A glutamine sits in a row of leucines on the target's last helix, a polar side chain in an otherwise oily stripe. The target is an RNA polymerase sigma factor 70 region 4 type 2 domain-containing protein from the Parcubacteria group, and the binder is a 126-residue nanobody. Nothing here is measured: every structure and binding effect is a computational prediction.

Target: MKVSSTYSTILVEPVLGKLSLAYQEVFTLHHESDLTFAEISAQLGKSINTVKSQYRRALLALQKLLT

Starting nanobody: QVQLVESGGGPVEAGGSLRLSCAASGRTSKLLAMAWFRQAPGKEREFLSVLMIPIDSASIADSVKGRFTMSRDPAKITVYLQMNGLKPEDTAVYYCAAYSPSGGGGRGGLPIIADWGQGTQVTVSS

Co-folded model of the target and the binder:
């Protein structure tokens, strides 16, 4: 079977690993476990605003890696 | 996987403009970002722009700032690269990329898959 498109795998741990484990945890719960921000808030005992802020910071770090 | 189809390339005279399009299909519900790159003959692939979809945050490379603008259609998973003031040194194959979580493994990090289109040729004549 021939693959008709190309792809590559990028590990984000080197960039996110420089951030607190809390930022990595929010990203993982949202993207790997498919939790909503409200569900993450309840599971981690954090306000939803803290969860959204930590998620945004994780994505900004990823943006720099992709640039 | 995400499938990408670029279009809008072609010949153009120096000083002219082109708009490239990249339409995404497939597993698009978890897209993190879409990006534009280019590769001129004998050179390494060059980053041009990226849009982080969940937070609506964009970067553009200094080399094209002021001439190129990335945008997206909010109703579709389609991004555009508006290229103005084209120069012969902009001649390259232009590639669209889409970044997604791999969706299952999680081991040894947080893997992200980059899917690439086949590219569209832009040729700027003087």
């Amino acid at each position: 079977m021939k693959v008709s498109s190309t792809y590559s795998t990028i590990l984000v741990e080197p960039v996110l690993g420089k951030l607190s484990l809390a930022y990595q945890e929010v990203f993982t719960l949202h993207h790997e476990s498919d939790l909503t921000f409200a569900e993450i808030s309840a599971q981690l005992g954090k306000s939803i605003n803290t969860v959204k802020s930590q998620y945004r910071r994780a994505l900004l770090a990823l943006q720099k890696l992709l640039t | 996987q995400v499938q990408l189809v670029e279009s809008g390339g072609g010949p153009v005279e120096a000083g002219g403009s082109l708009r490239l399009s990249c339409a995404a299909s497939g597993r698009t519900s978890k897209l993190l970002a879409m990006a534009w790159f280019r590769q001129a003959p004998g050179k390494e692939r060059e980053f041009l722009s990226v849009l982080m979809i969940p937070i609506d945050s964009a970067s553009i490379a200094d080399s094209v700032k002021g001439r190129f603008t990335m945008s997206r259609d909010p109703a579709k998973i389609t991004v555009y690269l508006q290229m103005n003031g084209l120069k012969p040194e902009d001649t390259a194959v232009y590639y669209c990329a889409a970044y997604s979580p791999s969706g299952g493994g999680g081991r040894g990090g947080l893997p992200i898959i980059a899917d690439w289109g086949q590219g569209t040729q832009v040729t700027v004549s003087s």

Numbering runs sequentially along each chain, with no antibody scheme. Initially, the nanobody's CDR2 loop lies against the helix carrying target Gln63, CDR1 reaches target His31 and Asp34, and CDR3 pairs with the backbone of target Ser8, Ile10 and Val12. Each design makes three substitutions to the best design so far, so any explanation is an inference.

The first design changes Val50 to Ser, Gly106 to Leu and Leu110 to Thr. Val50 grazes the target, Gly106 has no lasting contact, and Leu110 rests against target Val12, Phe27, Thr28 and Glu32. The trio seems to matter little for predicted binding and is not kept. Ser50 and Thr110 hydrogen-bond to target Gln63 and Glu32 respectively, perhaps offsetting lost packing.

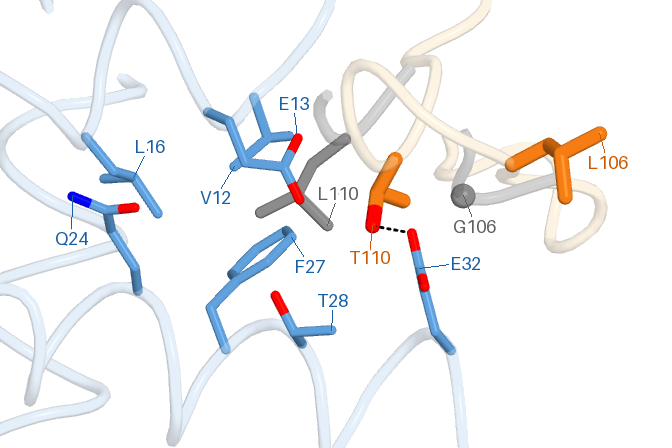
Leu110 to Thr and Gly106 to Leu near target Val12, Phe27 and Glu32, with old side chains gray, new ones orange and target residues blue. Dashes in these pictures mark polar contacts in a single prediction; the discussion ignores those that don't recur across predictions.

Next come Lys30 to Gly, Ile55 to Leu and Gly109 to Arg. Lys30 forms a salt bridge with target Asp34, and Ile55 touches target Arg56, Leu59 and Leu60. This variant probably binds worse, by the prediction. The salt bridge disappears and Leu55 misses target Arg56, losses that Arg109's contact with target Leu11 apparently cannot repay.

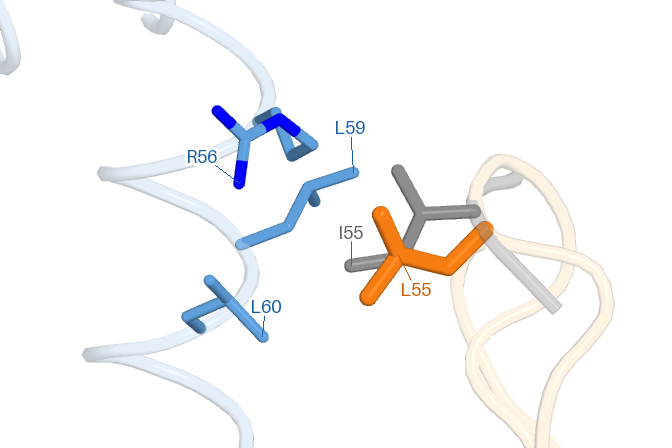
Ile55 to Leu beside target Arg56, Leu59 and Leu60.

Consider Met52 to Gln, Gly109 to Phe and Ile112 to Ser. Met52 covers target Leu62, Gln63 and Leu66, while Ile112 meets target Val12 and Leu62. Predicted binding worsens sharply, and no reliable pose emerges. Putting two polar side chains against a hydrophobic surface is a plausible cause.

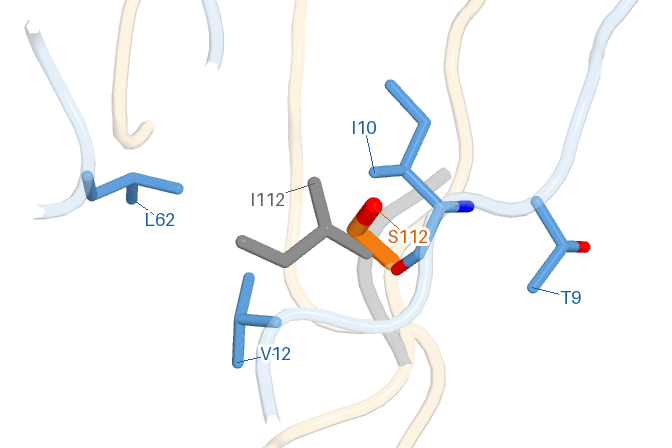
Ile112 to Ser, laid onto the earlier pose, near target Val12 and Leu62.

Another design changes Ile55 to Gly, Gly109 to Arg and Pro111 to Gly. Ile55 sits on the target helix and Pro111 on target Leu11. The set is predicted to be detrimental to binding. Arg109 gains a salt bridge to target Glu13, but the glycines give up packing and may loosen their loops.

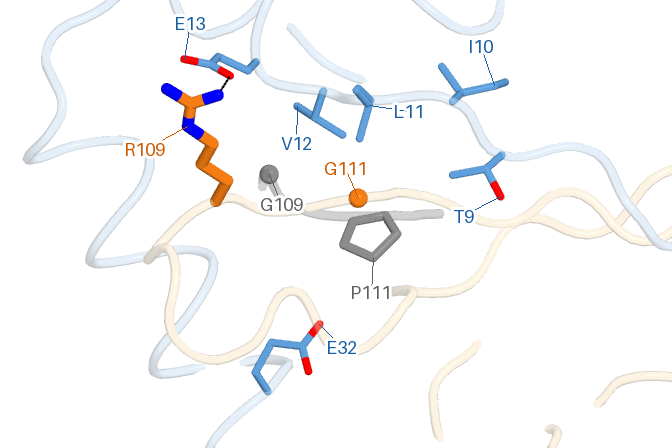
Pro111 to Gly and Gly109 to Arg near target Leu11 and Glu13.

Now take Leu32 to Asn, Ser57 to Lys and Ala114 to Phe. The old residues contact target His31, Gln63 and the Ser8 backbone, respectively. These changes seem to hurt predicted binding badly. The nanobody shifts, with Asn32 hydrogen-bonding to target His31 and Tyr55, and Lys57 touching target Leu60. Phe114 reaches target Leu66 while binder Tyr99 loses it, so the new contacts may displace a better arrangement.

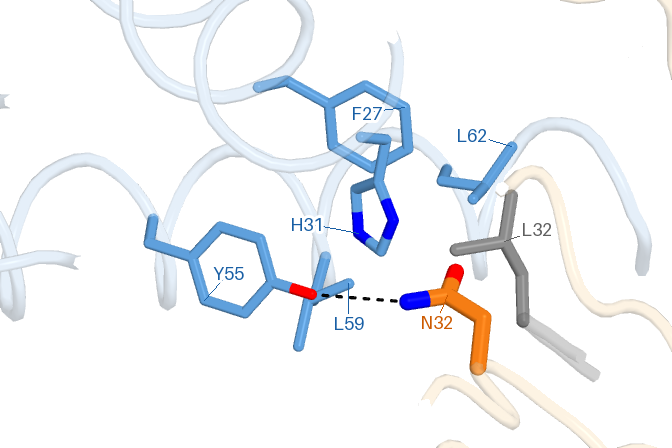
Leu32 to Asn among target Phe27, His31 and Tyr55.

Lys30 to Arg, Pro101 to Leu and Ile112 to Leu follow. Lys30 pairs with target Asp34, Pro101 touches target His31, and Ile112 meets target Val12 and Leu62. This variant is expected to bind better and becomes the best design so far. Arg30 engages target Glu32 and the His31 backbone, Leu101 adds target Phe27, and Leu112 trades target Leu62 for Leu66. Broader hydrophobic coverage and arginine's extra hydrogen-bond donors could both contribute.

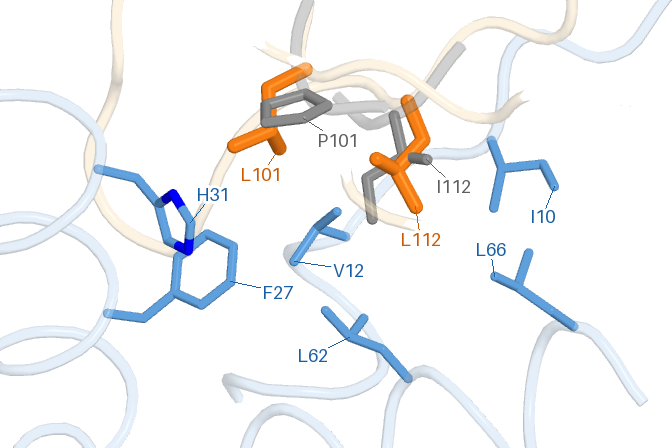
Ile112 to Leu and Pro101 to Leu near target Val12, Phe27, His31 and Leu66.

On that new base, consider Arg30 to Ala, Ser57 to Thr and Gly108 to Tyr. Arg30 holds target Glu32, Ser57 bonds to target Gln63, and Gly108 skims target Glu13. Predicted binding worsens. Thr57 finds target Arg56, but Tyr108 adds little and Ala30 lets go, making the missing charge a likely cost.

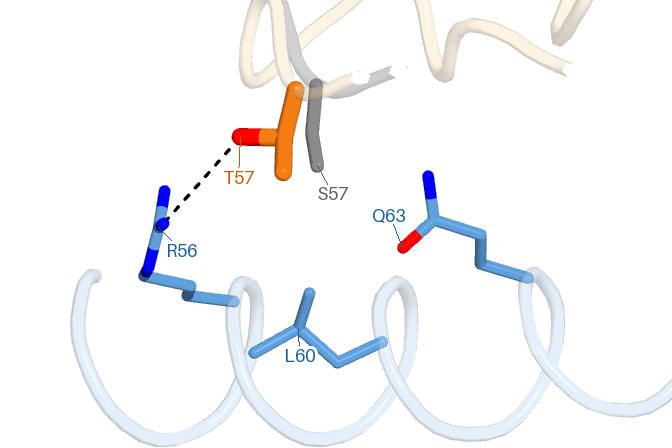
Ser57 to Thr beside target Arg56, Leu60 and Gln63.

The next design changes Ser57 to Tyr, Tyr99 to Ile and Leu112 to Gln. Tyr99 and Leu112 both contact target Ile10 and Leu66. The combination is predicted to be highly detrimental, leaving no trustworthy pose. As with serine earlier, a polar residue at binder position 112 may suit this oily patch poorly.

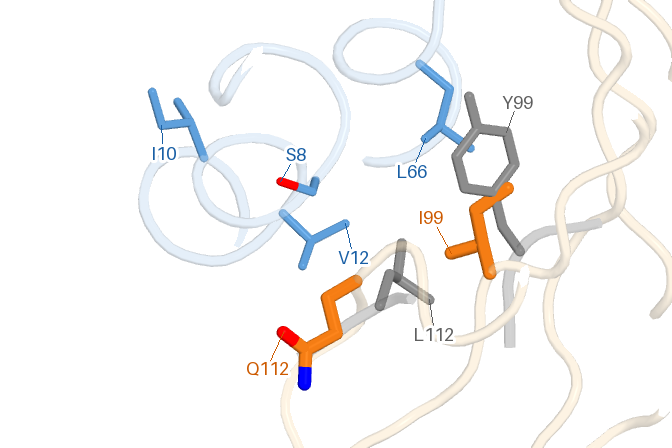
Leu112 to Gln and Tyr99 to Ile near target Ile10, Val12 and Leu66.

Then come Tyr99 to Phe, Leu110 to Ser and Ile113 to Tyr. Tyr99 touches target Ile10 and Leu66, Leu110 target Val12, Phe27 and Glu32, and Ile113 target Thr9. Predicted binding seems about unchanged, and the set is not kept. In a shifted pose, Ser110 disengages while Phe99 and Tyr113 both lean on target Leu66, possibly an even trade.

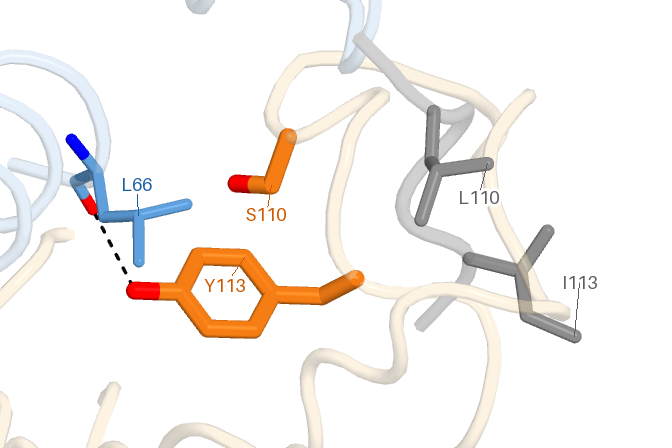
Leu110 to Ser and Ile113 to Tyr with target Leu66, the old binder laid onto the new pose.

Next are Ser57 to Ala, Ser59 to Asn and Ser102 to Gly. The first two serines contact target Gln63, Ser59 also bonds to target Thr67, and Ser102 has no stable partner. The variant probably binds better, as modelled, and is carried forward. Ala57 makes a backbone hydrogen bond with target Gln63, against which Asn59 and now binder Val50 rest. Binder Leu110 gains a bond to target Glu13. A closer fit around the glutamine may help, as may glycine's flexibility.

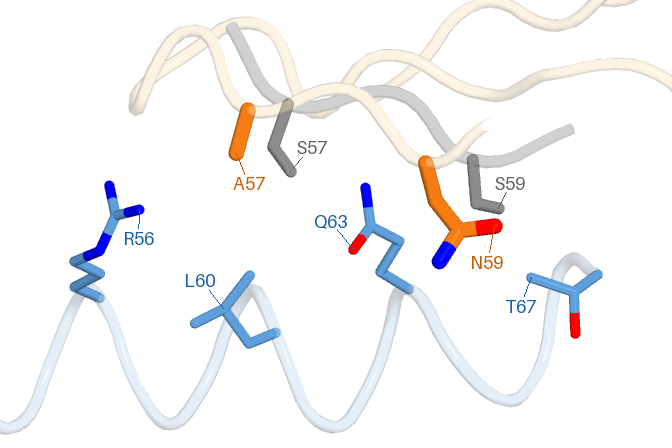
Ser57 to Ala and Ser59 to Asn around target Gln63 and Thr67.

Consider Arg30 to Lys, Tyr99 to Trp and Leu101 to Pro. Arg30 pairs with target Glu32, Tyr99 touches target Leu66, and Leu101 spans target Phe27 and His31. Computed binding declines. The pose moves, Lys30 returns to target Asp34, and Pro101 misses target Phe27. Reversing two earlier substitutions may outweigh Trp99's added contact with target Ile10.

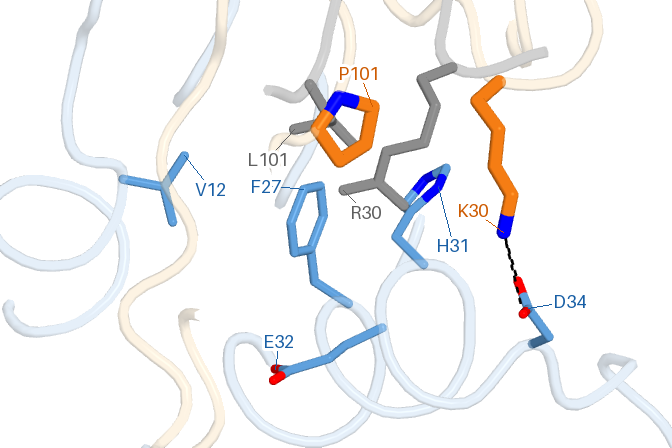
Leu101 to Pro and Arg30 to Lys near target Phe27, His31, Glu32 and Asp34.

Another design changes Arg30 to Asn, Gly109 to Arg and Leu110 to Ser. Arg30 holds target Glu32, Gly109 makes only glancing contact, and Leu110 lies along target Val12, Glu13 and Glu32. The predicted effect is detrimental. Arg109 again pairs with target Glu13, but this apparently cannot make up for Asn30 and Ser110 largely leaving the surface.

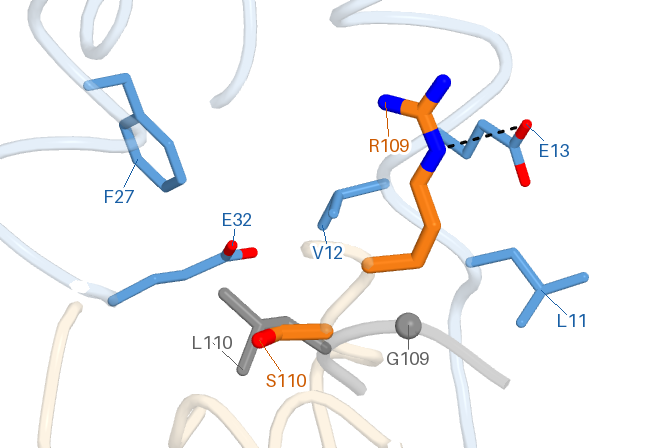
Leu110 to Ser and Gly109 to Arg near target Val12, Glu13 and Glu32.

Now take Leu32 to Ile, Tyr99 to Phe and Ile113 to Tyr. Leu32 touches target Phe27 and Leu59, Tyr99 meets target Leu66, and Ile113 brushes target Ser8. The trio seems to help predicted binding and gives the new best design so far. The pose shifts: Phe99 spans target Glu13, Val15 and Leu66, while Tyr113 presses on that leucine and hydrogen-bonds to its backbone. Binder Gly102 and Gly103 bond to target Glu13 as binder Leu110 loses its backbone bonds. Ile32 makes only light contact. Both aromatic substitutions appeared earlier in a neutral design, so any benefit seems to depend on context.

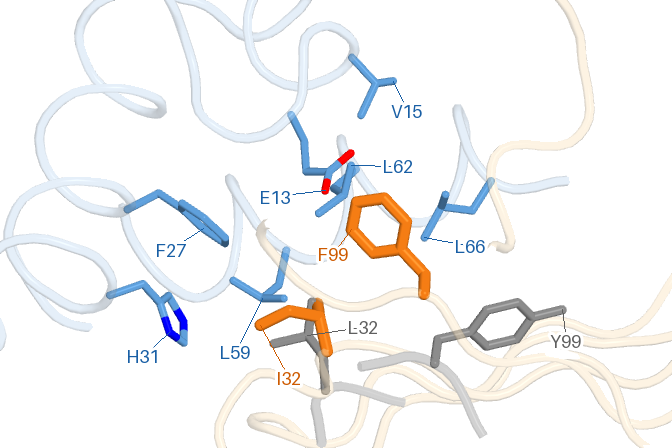
Leu32 to Ile and Tyr99 to Phe near target Val15, Phe27, Leu59 and Leu66.

Arg30 to Thr, Phe99 to Leu and Gly102 to Pro follow. The old residues hold target Glu32, the Val15 and Leu66 patch, and Glu13, respectively. This variant is expected to bind worse. In an altered pose, Thr30 and Pro102 detach and Leu99 keeps only target Leu66. Proline has no backbone amide hydrogen to offer a glutamate, which may compound the other losses.

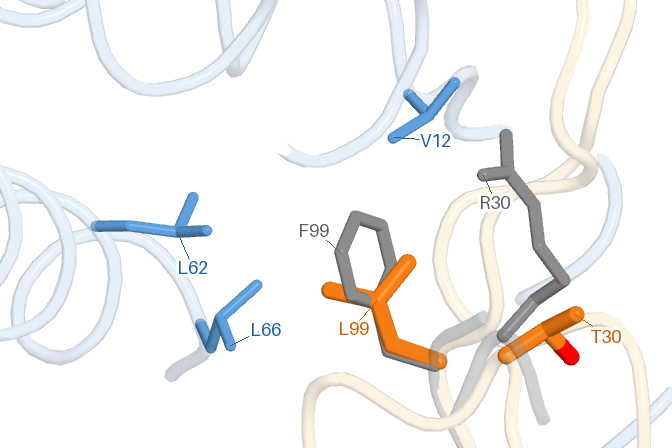
Phe99 to Leu and Arg30 to Thr with target Val12, Leu62 and Leu66, the old binder laid onto the new pose.

Consider Ile32 to Pro, Ala57 to Leu and Phe99 to Leu. Ile32 skims the target, Ala57 bonds to target Gln63, and Phe99 covers target Glu13, Val15 and Leu66. Predicted binding falls steeply. Pro32 settles against target Phe27 and His31, but Leu99 again keeps only target Leu66, and binder Arg30 loses target Glu32 as the nanobody moves. That rearrangement may be the larger cost.

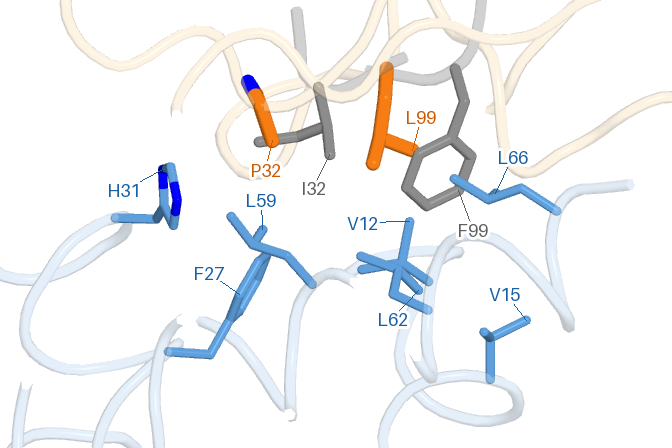
Phe99 to Leu and Ile32 to Pro near target Val15, Phe27, His31 and Leu66.

The next design changes Ile32 to Leu, Ala57 to Ser and Ala58 to Thr. Ile32 lightly touches target Phe27 and its neighbors, and both alanines sit by target Gln63. These substitutions are predicted to be detrimental. Leu32 meets target Phe27 and Ser57 adds a bond to target Gln63, while binder Val50, Met52 and Gly103 lose contacts. This mixed picture does not clearly explain the result.

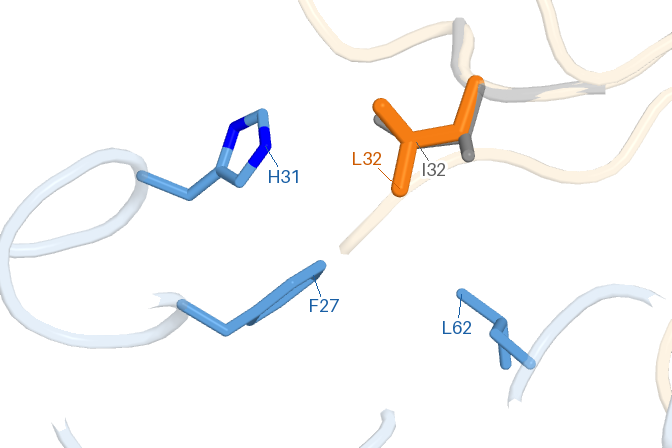
Ile32 to Leu near target Phe27, His31 and Leu62, the old binder laid onto the new pose.

Then come Ile55 to Ser, Gly104 to Arg and Tyr113 to Pro. Ile55 nestles among target Tyr55, Arg56, Leu59 and Leu60, Gly104 grazes target Glu13, and Tyr113 holds target Leu66. The changes seem to hurt predicted binding severely, and no dependable pose is found. Stripping packing from both ends of the target helix could explain this.

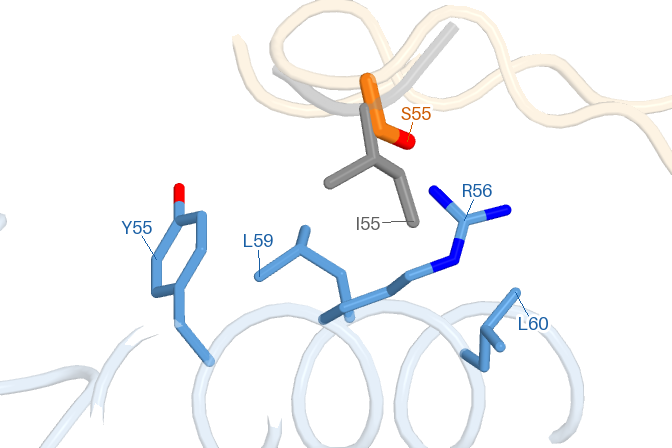
Ile55 to Ser, laid onto the earlier pose, among target Tyr55, Arg56, Leu59 and Leu60.

Now take Ile55 to Val, Ala58 to Met and Phe99 to Gln. Ile55 occupies that same patch, Ala58 brushes target Gln63, and Phe99 bridges target Val15 and Leu66. The variant probably binds far worse, according to the prediction, and cannot be placed with confidence. Valine is a modest trim, so the polar replacement for the ring is a natural suspect, though it is not isolated.

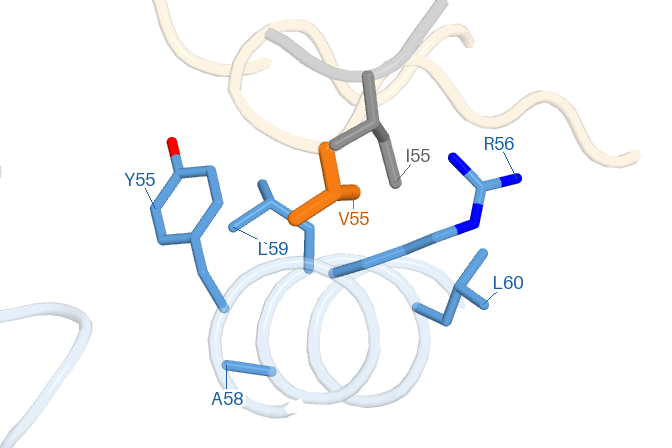
Ile55 to Val, laid onto the earlier pose, near target Tyr55, Arg56, Leu59 and Leu60.

Consider Pro54 to Trp, Gly102 to Ala and Leu112 to Phe. Pro54 rests on target Tyr55 and Leu59, Gly102 bonds to target Glu13, and Leu112 touches target Val15 and Leu66. Predicted binding weakens. Phe112 keeps the same partners, but Trp54 turns to target His31 and Ala102 loses the hydrogen bond, making those two the likelier causes.

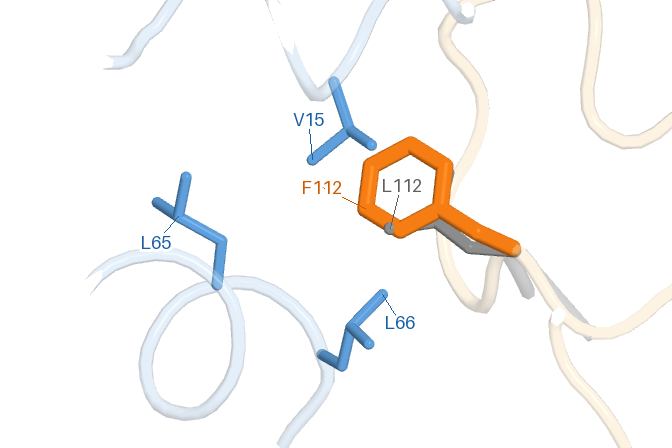
Leu112 to Phe beside target Val15, Leu65 and Leu66.

The best design overall is the thirteenth, which is predicted to bind far better than the start. It carries Lys30 to Arg, Leu32 to Ile, Ser57 to Ala, Ser59 to Asn, Tyr99 to Phe, Pro101 to Leu, Ser102 to Gly, Ile112 to Leu and Ile113 to Tyr.

Final nanobody: QVQLVESGGGPVEAGGSLRLSCAASGRTSRLIAMAWFRQAPGKEREFLSVLMIPIDAANIADSVKGRFTMSRDPAKITVYLQMNGLKPEDTAVYYCAAFSLGGGGGRGGLPLYADWGQGTQVTVSS

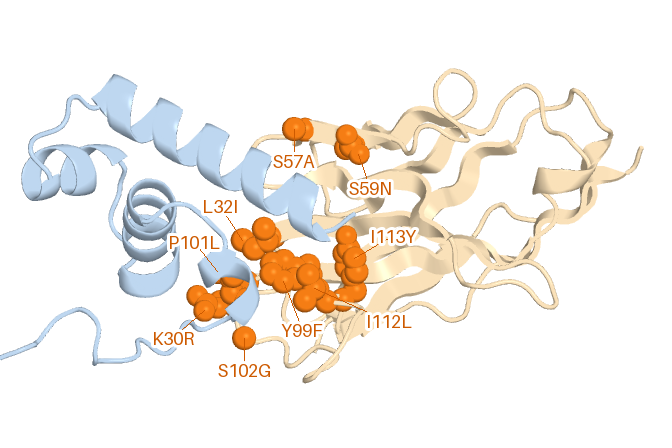
The final complex, with the target pale blue, the binder pale orange and side chains that differ from the start as orange spheres.

The predictions favor a binder that covers the target's leucine stripe with well-fitted hydrophobic side chains. Binder Met52, Pro54 and Ile55 surround target Leu59, while binder Phe99, Leu112 and Tyr113 converge on target Leu66, and binder Leu101 covers target Phe27 and His31. Around this core they favor arginine at binder position 30 for target Glu32, a small residue at 57 beside target Gln63, and glycines at 102 and 103 that offer their backbone to target Glu13.

The predictions disfavor removing the binder's positive charge at 30, replacing its Ile55, putting polar residues at 112 or nonaromatic ones at 99, and adding bulk at 57 or 109. Because the substitutions always come in groups, these are patterns across designs, and no single residue's effect is established.